The target is the type VI secretion system-associated protein TagF from Paracoccaceae.

Target sequence: MAEGMTGFHGKLPVAGDFLTRGLPSGFAAFWDGWAARHLARREDWPEGGLRLRLASGGRVAAGVAVPGADRVGRRFPLAAFLIAADLPGPPGLDPWCDAAFALLRRAQEDGLMPEELDERLQGLAPPDAAGEGSASGSMQLWSRGRPAAACDPGNPQEALDRLFSCS

Starting minibinder sequence: NRLLEAFERLAEDESEDGYREVYELFEELFEELGIDSEVQFMFADDEELEEILEGFTPEQREAVEQYLDFYEYRRSGRTPRDLIERARR

Modelled complex:
């Protein structure tokens, strides 16, 4: 069985509460806390979403996050993730991130049901095979087509300030 | 108990700042106990979590279990009464 998992977390306009699909429970909790601490109050999001690559414990997550809101307008990021034993570096992830970003935007604009978003994300073409080694605890953040900034997941503020101010 | 007080505030008046405060308190607790969730269990499913927690001290295990219970409370939209009751033990 491929170790690849694809899922999403956040708020959709069609729903009244948080949605989580297809993610390990540990990752969903980590992301919810990280996004609550570092992303929930941010504005001026980068074009094509905030992109991230996070390596830990022999696995890698690639993700794209966008501003989101629930049915009543309560704001929280909507994010899609791909988790696997190996993934390429940020330039090799941009095609997957572009496709996932488009699905997230479609879900927000067209009101996709959570089950449909989950199915469409599962259907995305995987990134090409990776060749980049990963260090435990490393995080890379970038916007579409730009070089990644490395940071400590516990201290991402400088990298985020640059990414959210570049537009 | 700062964590219990934060849970009680959420039970009375749920807010995004309140959720963020609880997450910040868990980060402080994990640091005190030597837990690094990004290294130890971030990508674990429920089965893997059980295996990892078998290696933790009782204090570390309780902290991680409270953290995961808190996430489940936030995700489910339920009242935090069960969470408060557990934390009081």
């Amino acid at each position: 069985m491929a170790e690849g998992m694809t899922g999403f977390h956040g708020k959709l306009p069609v729903a009244g509460d948080f949605l989580t699909r297809g993610l390990p429970s540990g990752f969903a909790a980590f992301w919810d806390g990280w996004a609550a601490r570092h992303l929930a109050r941010r504005e001026d999001w980068p074009e094509g979403g905030l992109r991230l690559r996070l390596a830990s414990g022999g696995r890698v997550a690639a993700g794209v996050a966008v501003p989101g809101a629930d049915r009543v307008g309560r704001r929280f990021p909507l994010a899609a993730f791909l988790i696997a034993a190996d993934l390429p570096g940020p330039p090799g992830l941009d095609p997957w991130c572009d496709a996932a970003f488009a699905l997230l935007r479609r879900a927000q604009e067209d009101g996709l049901m959570p089950e449909e978003l989950d199915e469409r994300l599962q259907g995305l073409a995987p990134p090409d095979a990776a060749g980049e080694g990963s260090a435990s605890g490393s995080m890379q953040l970038w916007s579409r087509g730009r070089p990644a900034a490395a940071c400590d997941p516990g201290n991402p503020q400088e990298a985020l300030d640059r990414l959210f101010s570049c537009s | 108990n700062r964590l219990l007080e934060a849970f009680e505030r959420l039970a009375e008046d749920e807010s995004e700042d309140g959720y963020r405060e609880v997450y910040e308190l868990f980060e402080e607790l994990f640091e005190e106990l030597g837990i690094d969730s990004e290294v130890q269990f971030m990508f674990a499913d429920d089965e893997e979590l059980e295996e990892i927690l078998e290696g933790f001290t009782p204090e570390q295990r309780e902290a991680v279990e409270q953290y995961l219970d808190f996430y489940e409370y936030r995700r489910s939209g339920r009242t935090p009464r069960d969470l408060i009751e557990r934390a009081r033990r």

All structures and effects on binding described here are computed predictions, not laboratory measurements.

## Mutant 1: positions 44, 49 and 76

The binder mutations A44Y, L49N and S76Y are together predicted to be damaging. Y44 leans against target R59, but the backbone hydrogen bond from A44 to target G26 is gone, and binder M42 loses its backbone bond to target F27 and its contact with F30. Positions 49 and 76 only graze the target to begin with, so disturbance around 44 is a plausible cause. The starting design is kept.

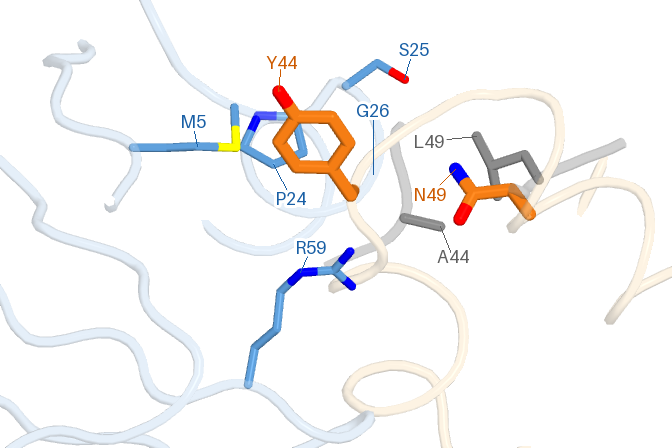
A44Y and L49N near target S25, G26 and R59, with old side chains gray, new ones orange and target residues blue. Only one of the repeated predictions is pictured each time, with dashes for its possible hydrogen bonds; the text counts only contacts that most of the models share.

## Mutant 2: positions 23, 38 and 77

With Y23Q, E38Q and G77R, the design ranks far worse and cannot be placed reliably on the target. Before mutation, Y23 lies along target D32, G33, A36 and R37 and hydrogen bonds to D32, E38 meets target F30, S56 and P153, and G77 is peripheral. Losing the broad tyrosine ring may be costly, but its effect is not isolated.

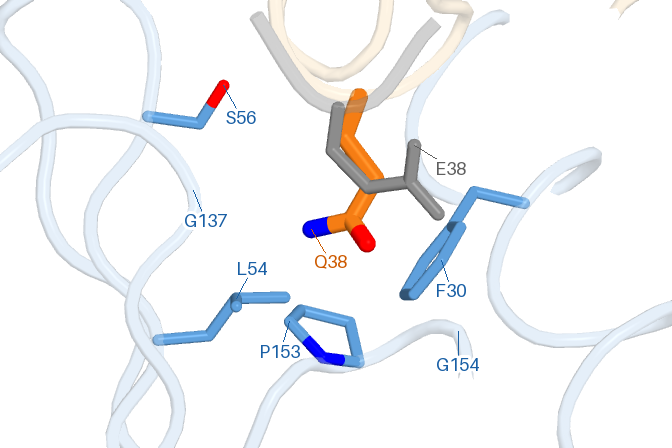
E38Q beside target F30, L54, S56 and P153.

## Mutant 3: position 74

R74K is predicted to be tolerated, with no gain, and is not adopted. From binder helix 5, lysine reproduces arginine's contact with target F18 and its salt bridge to D32, suggesting that either long, positive side chain serves. The backbone bond between binder A44 and target G26 disappears without evident cost.

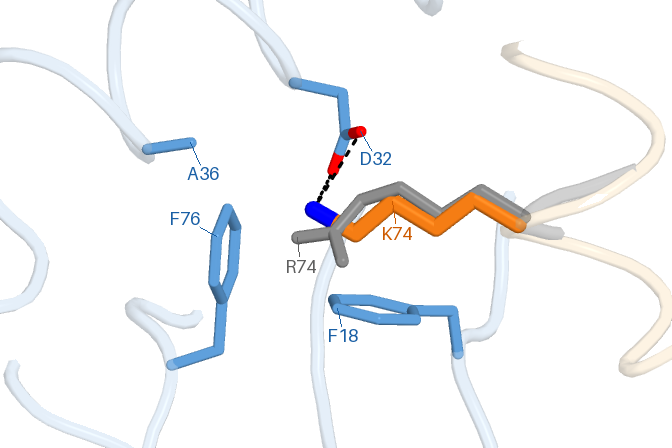
R74K among target F18, D32, A36 and F76.

## Mutant 4: positions 43, 48 and 71

The combination of F43L, E48K and Y71N comes out behind in the prediction. L43 still occupies the pocket lined by target F27, V60, A61 and I83. However, the charge reversal at 48 removes a salt bridge to target R59, and N71, despite hydrogen bonding to target D32, gives up contacts with H9, T20 and A28. Any of these mutations could contribute.

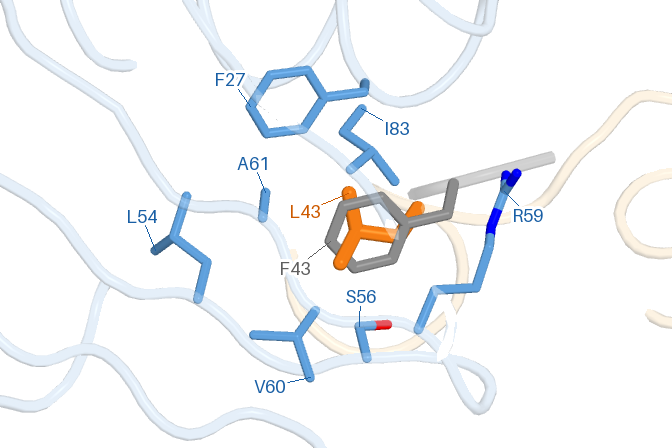
F43L with target F27, R59, V60, A61 and I83.

## Mutant 5: positions 43, 67 and 71

F43W, Y67H and Y71E are together predicted to be severely damaging, and no dependable bound arrangement emerges. The original contacts offer only possible reasons. Tryptophan may be too large for the pocket holding F43, histidine may not reach target A29 as Y67 does, and E71 would bring a negative charge close to target D32.

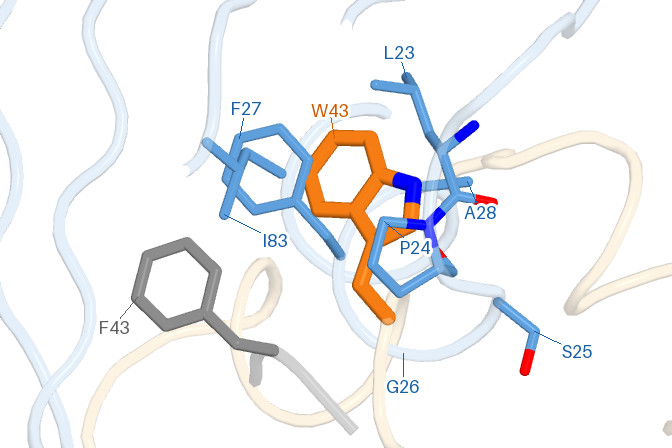
F43W overlaid on the earlier design's pose, near target G26, F27 and I83.

## Mutant 6: position 16

E16Q leaves the ranking essentially unchanged, so the starting design stays. This helix 2 residue trades a salt bridge with target K11 for a hydrogen bond to the backbone of target R75. The new bond may compensate, or the salt bridge may contribute little.

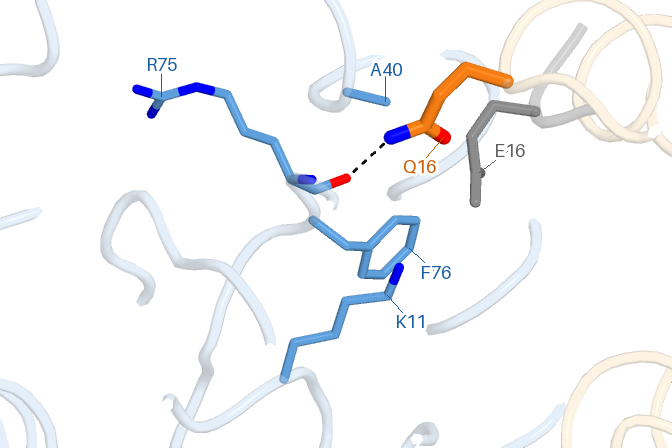
E16Q near target K11, R75 and F76.

## Mutant 7: position 20

The R20Q mutant is predicted to bind more weakly. R20, on helix 2, rests against target A36, R37 and R41, despite sharing a positive charge with R41. Glutamine removes that repulsion and hydrogen bonds to R41, but loses the packing, and binder A44 again loses its backbone bond. The surface covered by arginine's long side chain appears to outweigh its awkward charge.

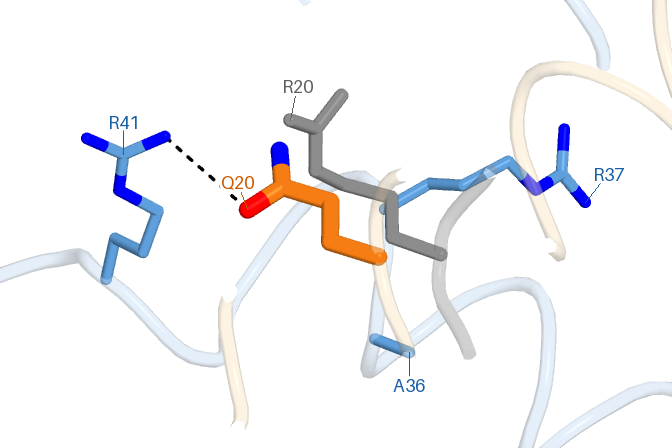
R20Q facing target A36, R37 and R41.

## Mutant 8: position 38

With E38I, the modelled interface improves. Glutamate on helix 3 touches target F30 and P153 and makes a backbone hydrogen bond with S56. Isoleucine contacts only F30, but binder V39 now settles against F30 and P153, and binder Y71 gains target F18 while leaving H9. Hydrogen bonds from binder A44 and D46 are lost. A branched hydrocarbon probably suits this nonpolar patch better than a carboxylate, which is costly to remove from water. This becomes the best design so far, and E38I is carried forward.

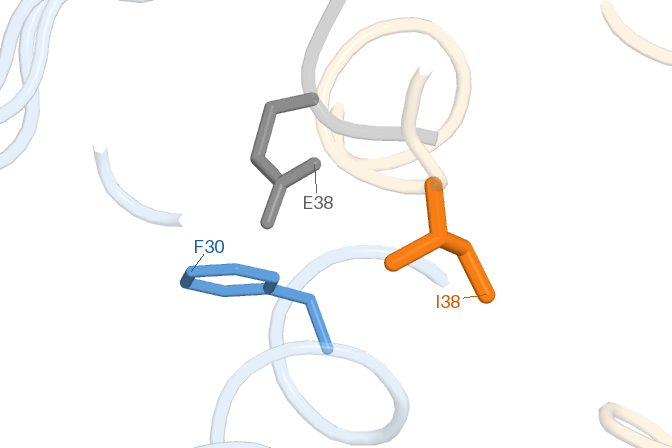
E38I beside target F30, with the old binder overlaid on the new pose.

## Mutant 9: position 71

Y71F ranks level with the best design so far and is not kept. The ring retains target F18, A28, A29 and D32 and adds H9. Nearby, binder E72 gains a hydrogen bond to target S25, while binder R75 parts from target T20. The tyrosine hydroxyl seems dispensable.

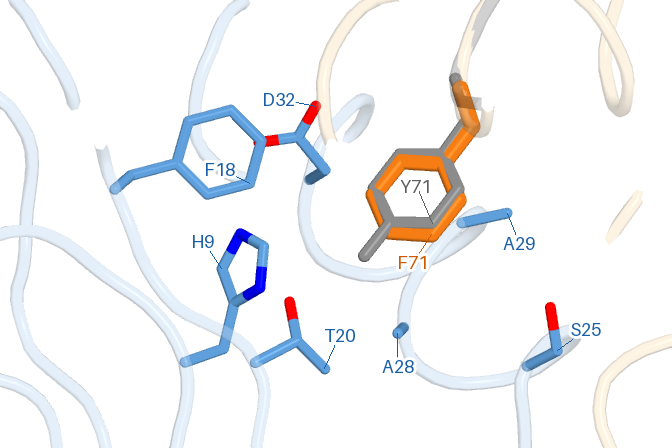
Y71F among target H9, F18, A28, A29 and D32.

## Mutant 10: positions 41, 42 and 43

Introducing F41N, M42V and F43P makes the design rank far worse, with no trustworthy placement on the target. F41 is marginal to the interface, but M42 and F43, where helix 3 runs into a loop, both press against target F27, and M42 bonds to its backbone. Proline removes the aromatic ring and restricts the main chain, while valine is a poor helix former, so this segment may lose its shape.

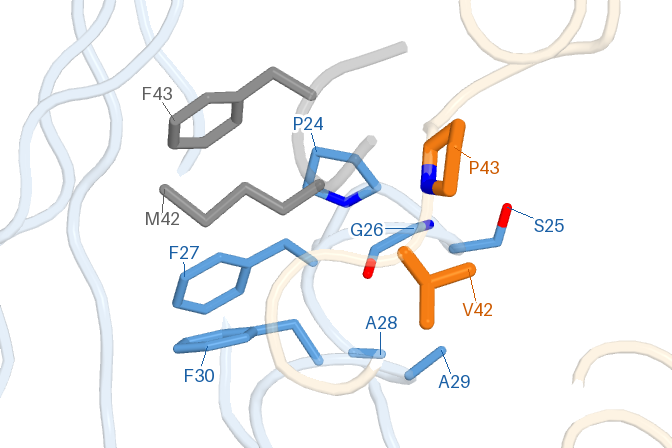
M42V and F43P overlaid on the earlier design's pose, near target G26, F27 and F30.

## Mutant 11: positions 20, 43 and 74

With R20E, F43V and R74H, the modelled interface deteriorates sharply. E20 forms a salt bridge with target R41 but no longer covers A36. The short V43 loses target F27, A61 and I83, and H74 replaces the salt bridge to target D32 with a hydrogen bond, while adding contact with F76. An underfilled pocket at 43 is a likely contributor, though the effects cannot be separated.

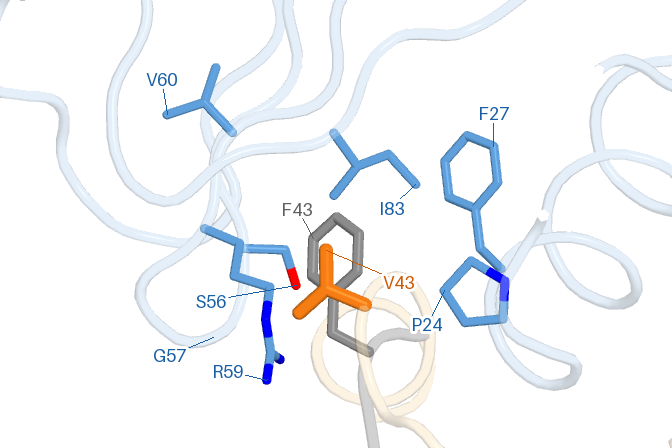
F43V with target F27, S56, G57, R59 and I83.

## Mutant 12: position 39

V39E is predicted to be neutral, and valine stays. Glutamate keeps the contacts with target F30 and P153 and the backbone hydrogen bond with S56, although it approaches the like charge of target D152. This helix 3 position apparently accommodates a carboxylate more readily than position 38.

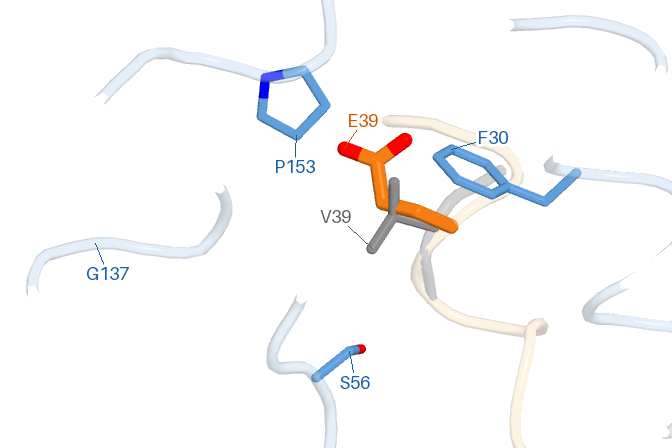
V39E near target F30, S56 and P153.

## Mutant 13: positions 38, 42 and 55

Together, I38E, M42A and G55S rank worse. E38 recovers its original contacts with target S56 and P153. A42 keeps the backbone bond to target F27 and still touches F30, but loses methionine's packing against F27 and L54, while position 55 stays off the interface. Since I38E undoes a favorable mutation, that reversal may be enough to explain the result.

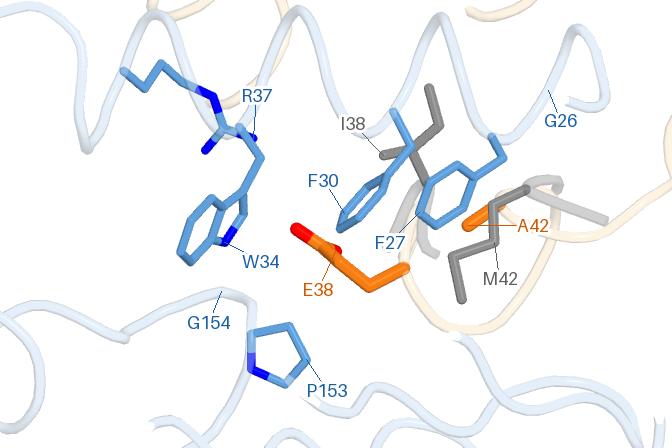
M42A and I38E near target F27, F30 and P153.

## Mutant 14: position 67

Y67F comes out even in the prediction and is not carried forward. The helix 5 ring still lies against target A29 but can no longer hydrogen bond to its backbone. Either that bond is worth little, or a new one between binder Y71 and target T20 offsets it.

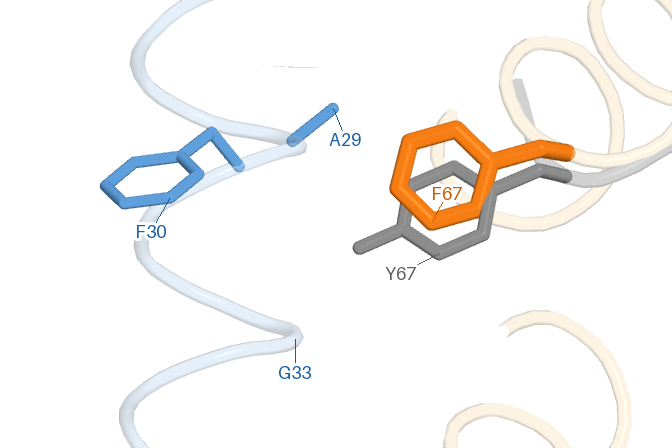
Y67F beside target A29, F30 and G33.

## Mutant 15: positions 23, 40 and 71

The mutant carrying Y23N, Q40K and Y71Q falls far behind, and the prediction settles on no convincing complex. Q40 originally just brushes target S56, whereas Y23 and Y71 cover the target helix on either side of D32. Replacing both rings with smaller polar groups probably strips away much of the matching surface.

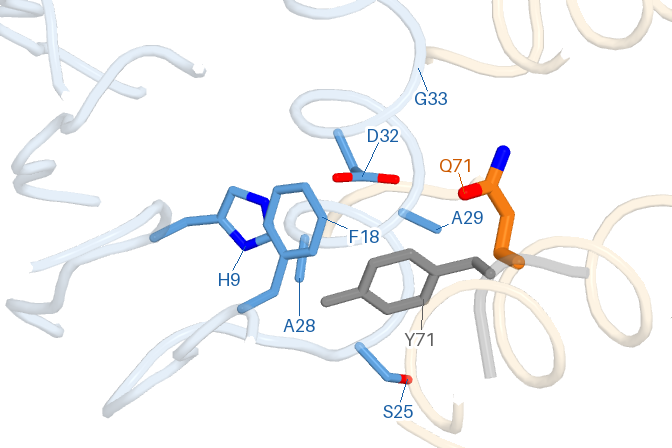
Y71Q with target H9, F18, A28, A29 and D32.

## Mutant 16: position 71

Y71V alone is predicted to make binding much weaker. Valine reaches only target A29, leaving F18, A28 and D32 without the ring that covers them. Because phenylalanine is tolerated here, the comparison points to the size and flat face of the aromatic ring as the important features.

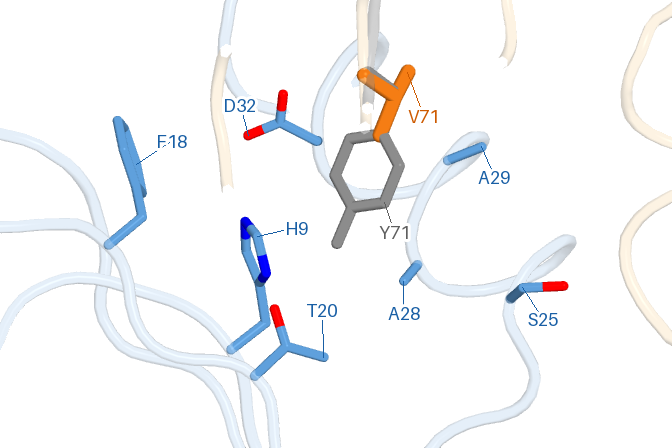
Y71V among target F18, A28, A29 and D32.

## Mutant 17: positions 23, 42 and 71

Combining Y23V, M42L and Y71F is predicted to be highly damaging. L42 keeps target F27 and F30, and F71 is tolerated on its own. V23 retains target G33 and R37 but loses D32 and A36, which binder Y19 picks up, and the salt bridge from binder E16 to target K11 disappears. Loss of Y23 is the leading explanation, although an effect of leucine cannot be excluded.

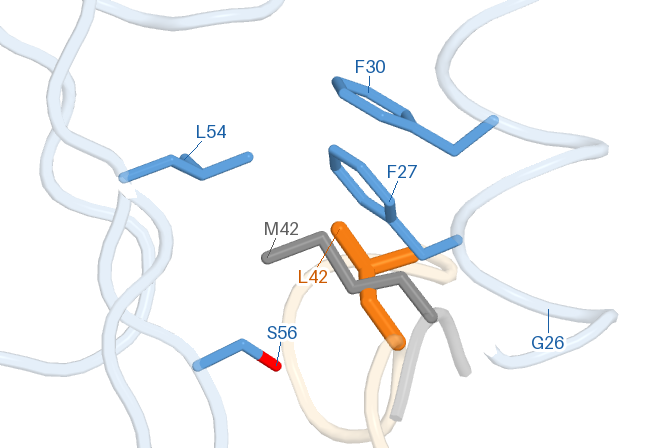
M42L beside target F27, F30, L54 and S56.

## Mutant 18: positions 42, 46 and 71

With M42A, D46P and Y71F, the design is predicted to bind more tightly, and all three mutations are kept. A42 preserves the backbone bond to target F27 and contact with F27 and F30, while binder V39 takes over target L54. F71 adds target H9, and binder E72 hydrogen bonds to target S25. Neither aspartate nor proline at 46 makes a lasting target contact in this comparison, though proline might steady the start of helix 4. Y71F alone is neutral, so the gain presumably involves M42A, D46P or the combination, but the contacts do not settle which.

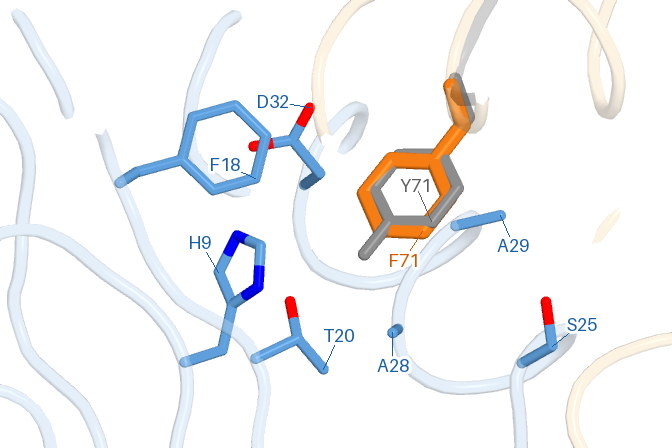
Y71F with target H9, F18, S25, A28, A29 and D32.

## The resulting design

The best design overall is mutant 18, which carries E38I, M42A, D46P and Y71F. It ranks far better than the starting design, and its interface is predicted with confidence.

Final sequence: NRLLEAFERLAEDESEDGYREVYELFEELFEELGIDSIVQFAFADPEELEEILEGFTPEQREAVEQYLDFFEYRRSGRTPRDLIERARR

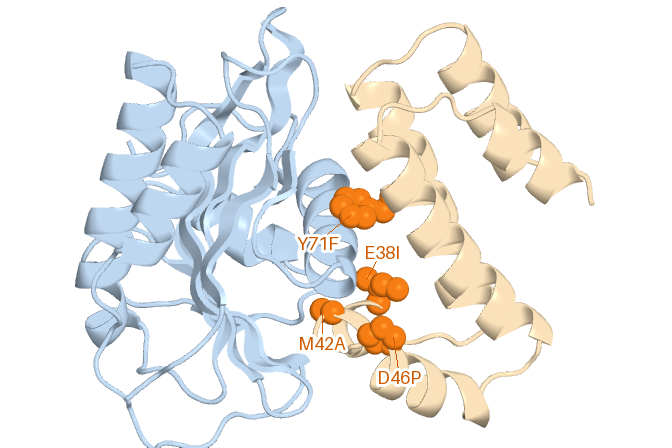
The whole final complex, with the target pale blue, the binder pale orange and side chains that differ from the start as orange spheres.

## What TagF wants from a binder

The predictions favor aromatic rings at binder positions 23, 43 and 71. The evidence is clearest at 71, where tyrosine or phenylalanine covers target F18, A28, A29 and D32. Y23 spans the target helix from D32 to R37, and F43 fills the pocket around target F27, A61 and I83. Every mutant that alters either ranks worse, though always alongside other mutations.

Around these rings, the predictions favor a nonpolar side chain such as isoleucine at 38 against target F30, a long arginine at 20 along target A36, R37 and R41, and arginine or lysine at 74 opposite target D32. Position 42 can be as small as alanine in the final design, where its backbone still bonds to target F27. The hydroxyls at 67 and 71 and the charge at 16 appear optional, and 39 accepts valine or glutamate.

The changes to avoid, on these predictions, are replacing the main rings with small or polar groups, putting glutamate at 38, disrupting the backbone around 42 and 43, and giving up broad packing for an isolated hydrogen bond.